Student: What is the target, and where does the binder sit?

Tutor: It is a helix-turn-helix transcriptional regulator from Treponema, possibly just one domain. The modelled site spans helices and connecting loops near its N-terminus.

Student: The target sequence is: MSFRNRLREEISYKGFTIKELSAKVGVSNSTFLSYVDARGVLPNVETAVKIAKALGVSVEYLVTGENSNKNVNIQENRDKKEILHIIEKFEDNKIKAVKTIVNAIAEM

The starting nanobody, numbered sequentially rather than by an antibody scheme, is: QVQLVETGGGLVQAGGSLRLSCAASGNISSINRVGWYRQAPGKQRELVAAIRRLGSTDYADSVQGRFTISRDNAKNAVYLQMNSLTPEDTAVYFCNANVNNFDSPDGDVDYWGQGTQVTVSS

This is the structural model for those sequences.
Amino acid sequence: MSFRNRLREEISYKGFTIKELSAKVGVSNSTFLSYVDARGVLPNVETAVKIAKALGVSVEYLVTGENSNKNVNIQENRDKKEILHIIEKFEDNKIKAVKTIVNAIAEM
Amino acid sequence: QVQLVETGGGLVQAGGSLRLSCAASGNISSINRVGWYRQAPGKQRELVAAIRRLGSTDYADSVQGRFTISRDNAKNAVYLQMNSLTPEDTAVYFCNANVNNFDSPDGDVDYWGQGTQVTVSS
Repeated sequence: MSFRNRLREEISYKGFTIKELSAKVGVSNSTFLSYVDARGVLPNVETAVKIAKALGVSVEYLVTGENSNKNVNIQENRDKKEILHIIEKFEDNKIKAVKTIVNAIAEM
Repeated sequence: QVQLVETGGGLVQAGGSLRLSCAASGNISSINRVGWYRQAPGKQRELVAAIRRLGSTDYADSVQGRFTISRDNAKNAVYLQMNSLTPEDTAVYFCNANVNNFDSPDGDVDYWGQGTQVTVSS
């Protein structure tokens, strides 16, 4: 499945209009339409990042159909933000302890 | 074709509340985006609130925190709860439904209701 077709599917599934996405991404309506119509134009990398952020998906997913982190969702992103907020307050010795724990989890 | 019918408009005193309803003839859960726009005399139609298929919402800055858009797929309806109304909220309120058509010249197709008058007296 192509970038165009995955982009079409994400737009329709999540219920965005072309008008609002083009404004949010900062391109003309006709430029955005070229990414999803028969022309199938690939956006530049900066535009692709903005599109992916607007849709809540990764650029990798739009390009390949696969995510590096399966099952990533909005709730998981909030949990990551909370964890980062907590550890920002930690001194170096606590950060080293956290790193040890995270490495042990990653090797399971 | 999607047909939209607004109800719930009327006259209310400042500080009061109204709830607008938009009933759809088609399955509202399959529509990309449903929203409320308003138009005061001599002004352009402006977005008030919108809700997308998966439930994400947008609000105009002027109504943020006072208005709430919601959808009831079982009743095939979208609602706008309007609290803390002021005379600046006086307008005709229109329900809008958007459906993507990527092969069309605009990429989107909009359907509109007939509008319902909201009047807020001071």

Tutor: All structures and binding outcomes here are computed, with no experiment behind them. Each variant mutates the best design so far and is compared with it.

Student: Is R52S likely to hurt the interaction?

Tutor: Yes, it likely does. R52 in CDR2 lies against target G15 and F16 and forms a salt bridge with target E20. Serine, short and uncharged, only grazes target K14 and G15, so reach and charge both seem useful.

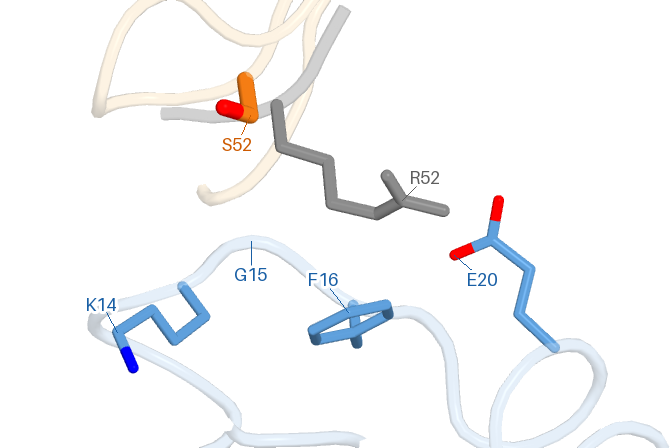
R52S near target K14, G15, F16 and E20, with the old side chain gray, the new orange and target residues blue. These views use one predicted model apiece and draw its polar contacts as dashes; a bond that most other predictions lack is treated as absent in the text.

Student: Would switching to N32D+N98M+G107R improve our hit?

Tutor: No, a large predicted setback. N32 in CDR1 hydrogen-bonds to the target's S12 backbone and touches its G15. In CDR3, N98 rests on target T17, and G107 skims target I18 and L33. The variant has no reliable placement, and no single mutation can be blamed.

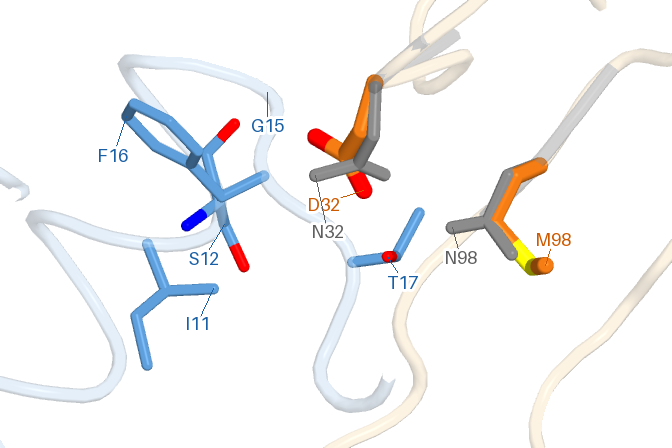
N32D and N98M laid onto the earlier pose, near target S12, G15 and T17.

Student: L54A+F102D+D103F: keep or toss?

Tutor: Toss; predicted binding worsens. L54 in CDR2 contacts target Y13 and K14. In CDR3, F102 nestles among target R8, I11, I18 and V36, while D103 pairs with that arginine. The variant's position is uncertain. Putting charge on a largely hydrophobic patch may hurt, but the mutations aren't separated.

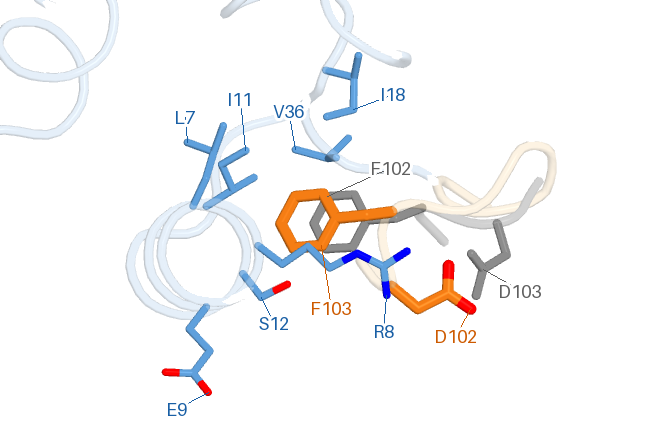
F102D and D103F laid onto the earlier pose, near target R8, I11, I18 and V36.

Student: Does D58Y make the binder less effective?

Tutor: No, it is predicted to be more effective. D58 in CDR2 sits near target E20, both negatively charged. Tyrosine makes no lasting target contact, so the gain probably comes from relieving repulsion. D58Y carries forward.

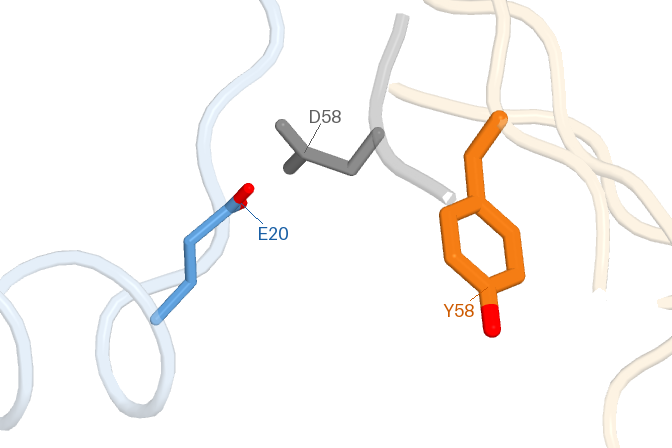
D58Y beside target E20.

Student: Is the effect of N32T+L54P+D106P on affinity positive, negative or null?

Tutor: Positive, by prediction, and all are kept. T32 adds packing against target S12 to that on G15. P54 retains target K14 but leaves Y13. P106 in CDR3 preserves a backbone hydrogen bond to target N29. Binder R52 gains a hydrogen bond to the target's G15 backbone, and binder P105 now meets target L33. The prolines may steady their loops, though the credit belongs to the set.

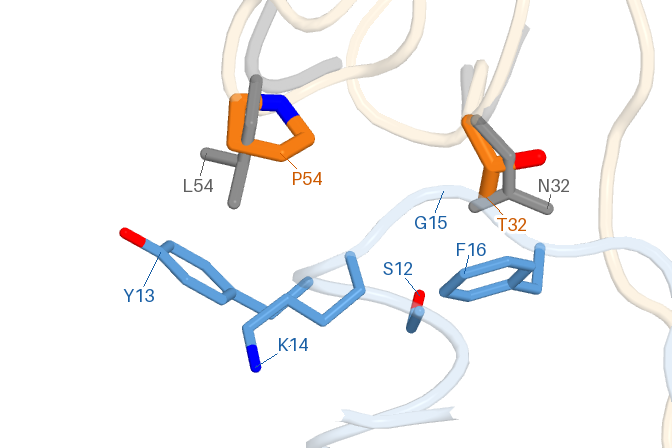
N32T and L54P near target S12, Y13, K14 and G15.

Student: Does N100P improve binding, or is it a liability?

Tutor: It's a predicted liability. N100 in CDR3 hydrogen-bonds to the target's F16 backbone. Proline, unable to donate a hydrogen bond, just leans on target S12. Binder R33 picks up target T17, but T32 loses target G15, and binder D108 loses its bond to the target's K19 backbone.

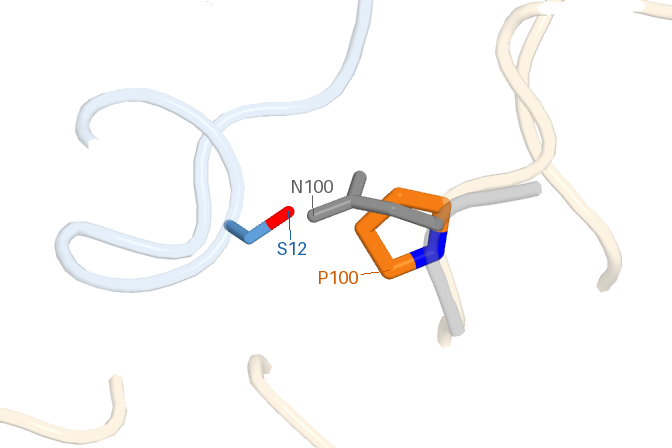
N100P near target S12, with the old binder laid onto the new pose.

Student: Is D103S likely to harm the interaction?

Tutor: Yes, likely by a lot. Serine cannot replace the salt bridge to target R8, and no dependable pose emerges. That suggests the charge pair helps anchor CDR3.

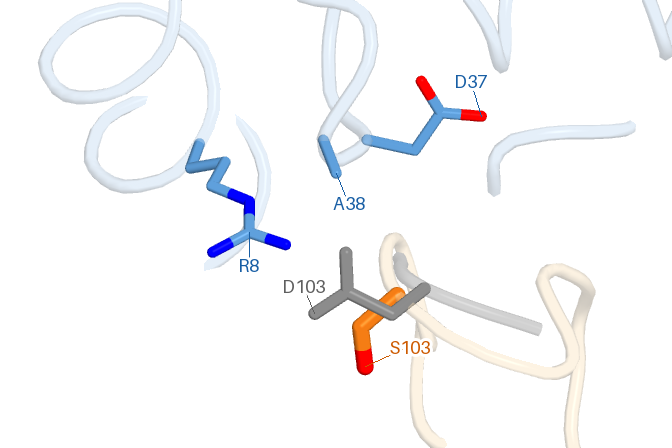
D103S laid onto the earlier pose, near target R8, D37 and A38.

Student: Would D103Y improve on the best design so far?

Tutor: No, a predicted setback. Tyrosine hydrogen-bonds to target R8 and lies against R8, D37 and A38. These contacts may explain why it suffers less than serine, but they apparently fall short of the salt bridge.

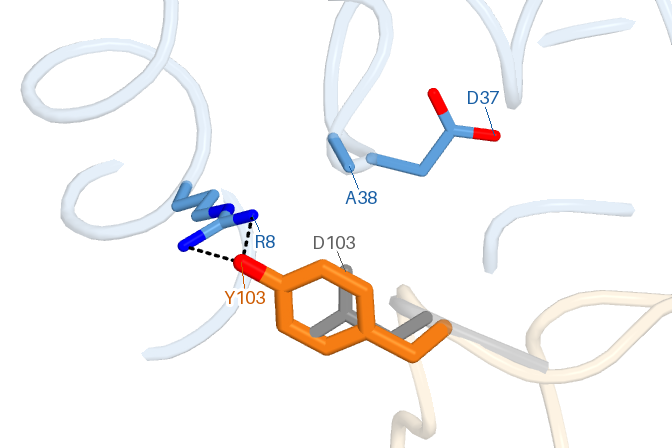
D103Y with target R8, D37 and A38.

Student: T32I: keep or toss?

Tutor: Keep; predicted binding improves. Threonine touches target S12 and G15, and isoleucine extends that to F16 and T17. The larger, nonpolar side chain seems to cover this target loop more fully.

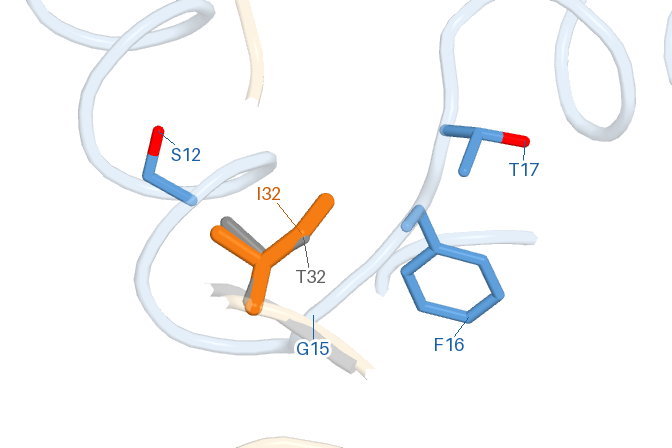
T32I against target S12, G15, F16 and T17.

Student: Does S104D leave the binder less effective?

Tutor: Yes, much less in the model. S104 in CDR3 only brushes target L33, and aspartate holds no steady contact. Binder P105 loses L33, while P106 trades its bond to target N29 for contact with target D37. The loop appears to shift, so even a peripheral residue can matter.

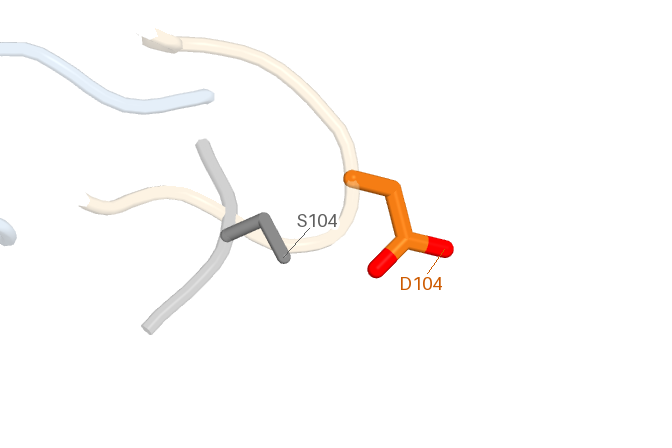
S104D, with the old binder laid onto the new pose and no target residue close enough to draw.

Student: Which way does P106V move affinity, if at all?

Tutor: Down, in the prediction. The backbone bond to target N29 survives, but binder P105 comes off target L33. Proline's ring may hold its neighbor in place.

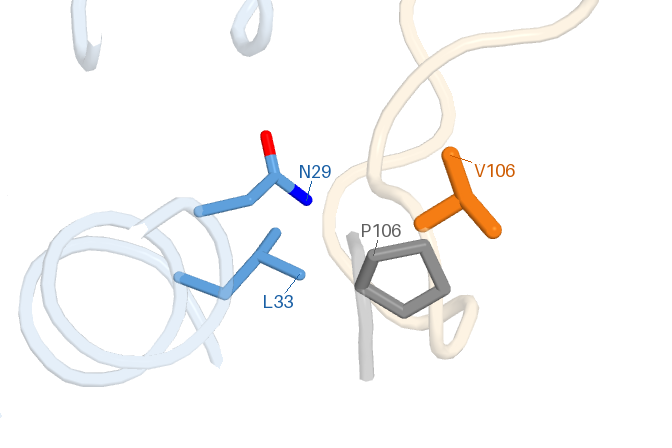
P106V near target N29 and L33.

Student: Is N100S an improvement or a liability?

Tutor: A large predicted liability. In the best design so far, N100 hydrogen-bonds to target S12 and the F16 backbone. Serine seems too short, merely grazing target F16, T17 and I18. Binder P54 gains target Y13, but P105 and P106 lose target L33 and N29.

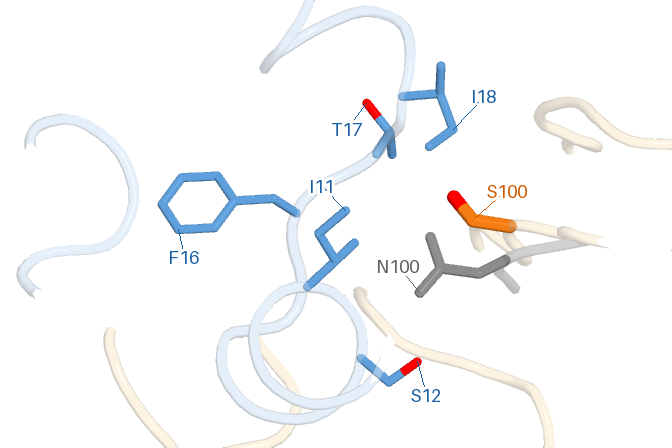
N100S near target S12, F16, T17 and I18.

Student: Should we expect P106M to hurt?

Tutor: Yes, it likely hurts. As with valine, the bond to target N29 stays while binder P105 loses target L33. Branched and flexible side chains give the same pattern, which points to proline's backbone constraint.

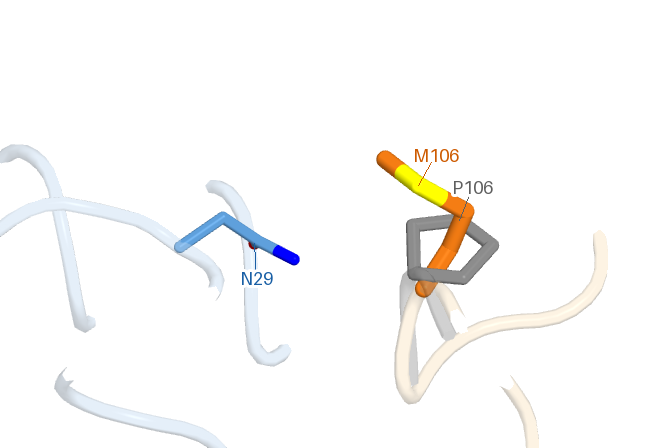
P106M near target N29.

Student: Would swapping in N100W+F102Y+P106N give a better hit?

Tutor: No, a major predicted setback, with no trustworthy pose. Tryptophan replaces the amide bonded to target S12 and F16, tyrosine brings a hydroxyl toward target I11, I18 and V36, and asparagine removes the ring near target N29. Any of these could contribute.

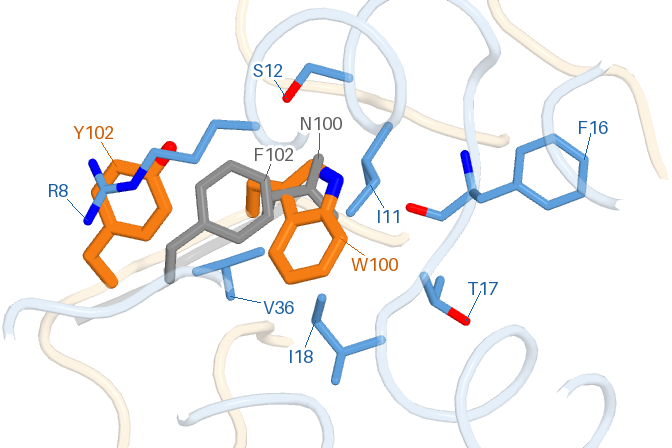
N100W and F102Y laid onto the earlier pose, near target I11, S12, F16, I18 and V36.

Student: Keep or toss P105E+P106E+D110E?

Tutor: Toss; computed binding worsens. E105 only skims target N29 and L33, where proline sat against the leucine. E106 keeps the backbone bond to N29, and binder position 110 has no stable contact either way. Lost packing and a looser CDR3 are plausible causes.

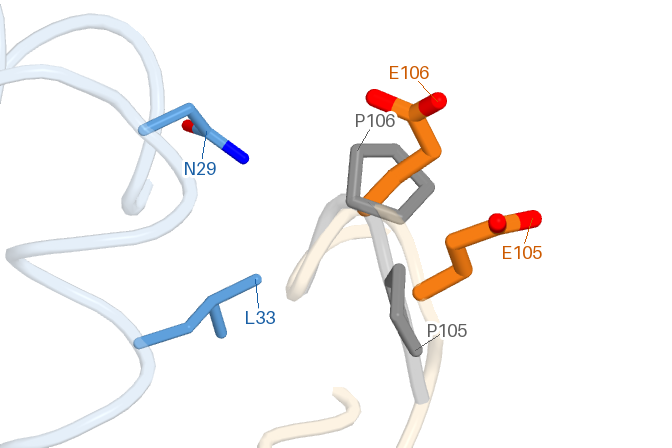
P105E and P106E near target N29 and L33.

Student: Does G107P make the binder less effective?

Tutor: Yes, far less, by prediction. Proline presses on target I18 and L33, which glycine hardly reaches, but binder P106 loses its bond to target N29. The loop may need glycine's small size or backbone freedom.

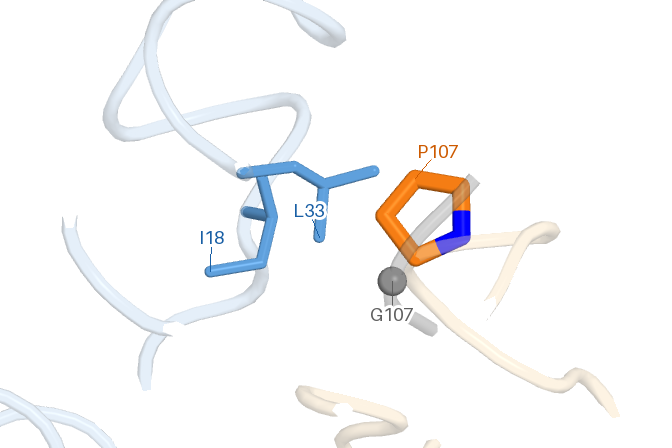
G107P against target I18 and L33.

Student: Is the effect of R53L positive, negative or null?

Tutor: Negative for predicted affinity. R53 in CDR2 rests on target Y13 and hydrogen-bonds to the target's S12 backbone. Leucine keeps only the packing, so the polar contact seems to count.

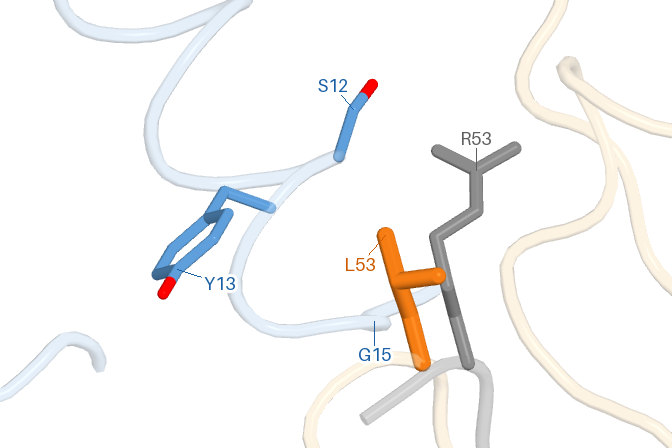
R53L near target S12 and Y13.

Student: Does P54Y help binding, or is it a liability?

Tutor: It's a serious predicted liability. Proline contacts target K14, whereas tyrosine contacts target Y13 instead. That exchange hardly explains so large a drop; CDR2's shape may be involved.

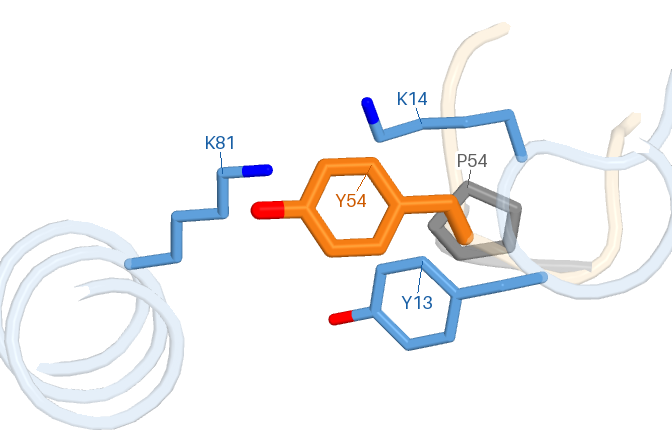
P54Y near target Y13, K14 and K81, with the old binder laid onto the new pose.

Student: Is N100R likely to hurt?

Tutor: Yes, it likely hurts badly. Arginine still hydrogen-bonds to target S12 and the F16 backbone, but binder I32 loses F16, and D108 loses its bond to the target's K19 backbone. Its bulk or charge may disturb those neighbors.

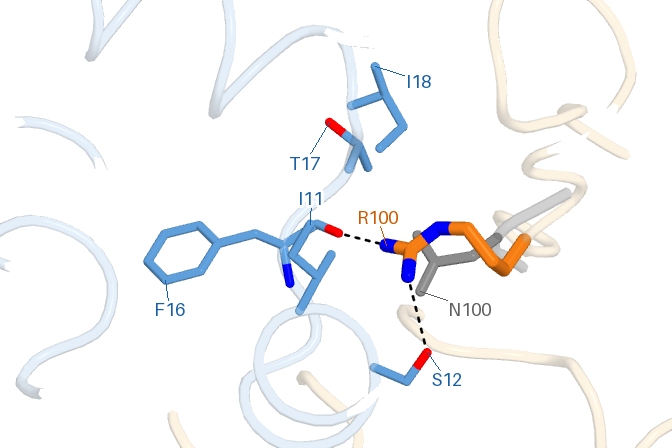
N100R near target S12, F16, T17 and I18.

Student: Which design is best overall?

Tutor: The one carrying N32I+L54P+D58Y+D106P, predicted to bind far better than the start, with a confidently modelled interface.

Its sequence is: QVQLVETGGGLVQAGGSLRLSCAASGNISSIIRVGWYRQAPGKQRELVAAIRRPGSTYYADSVQGRFTISRDNAKNAVYLQMNSLTPEDTAVYFCNANVNNFDSPPGDVDYWGQGTQVTVSS

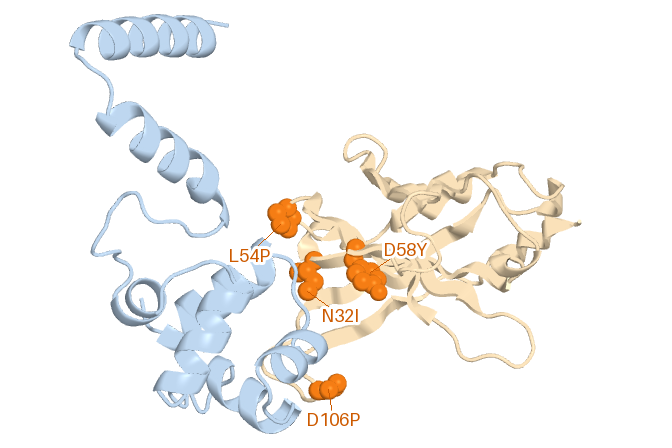
The final complex, target pale blue and binder pale orange, with side chains that differ from the start as orange spheres.

Student: So what does this target want from a binder?

Tutor: The predictions favor close coverage of target S12 through T17, with nonpolar isoleucine at binder position 32, asparagine at 100 and arginine at 53. Target E20 suits positive partners, binder R33 and R52, and a neutral residue at 58. Target R8 favors the acidic D103, while aromatic F102 covers target I11, I18 and V36. Binder D108 bonds to the target's I18 and K19 backbone.

They also favor prolines at binder 54 and 106, with P105 against target L33, and the small S104 and G107. The changes to avoid are those that break the salt bridges, replace N100, put tyrosine at 54 or acid at 104, or gain local packing at the expense of CDR3's hydrogen bonds.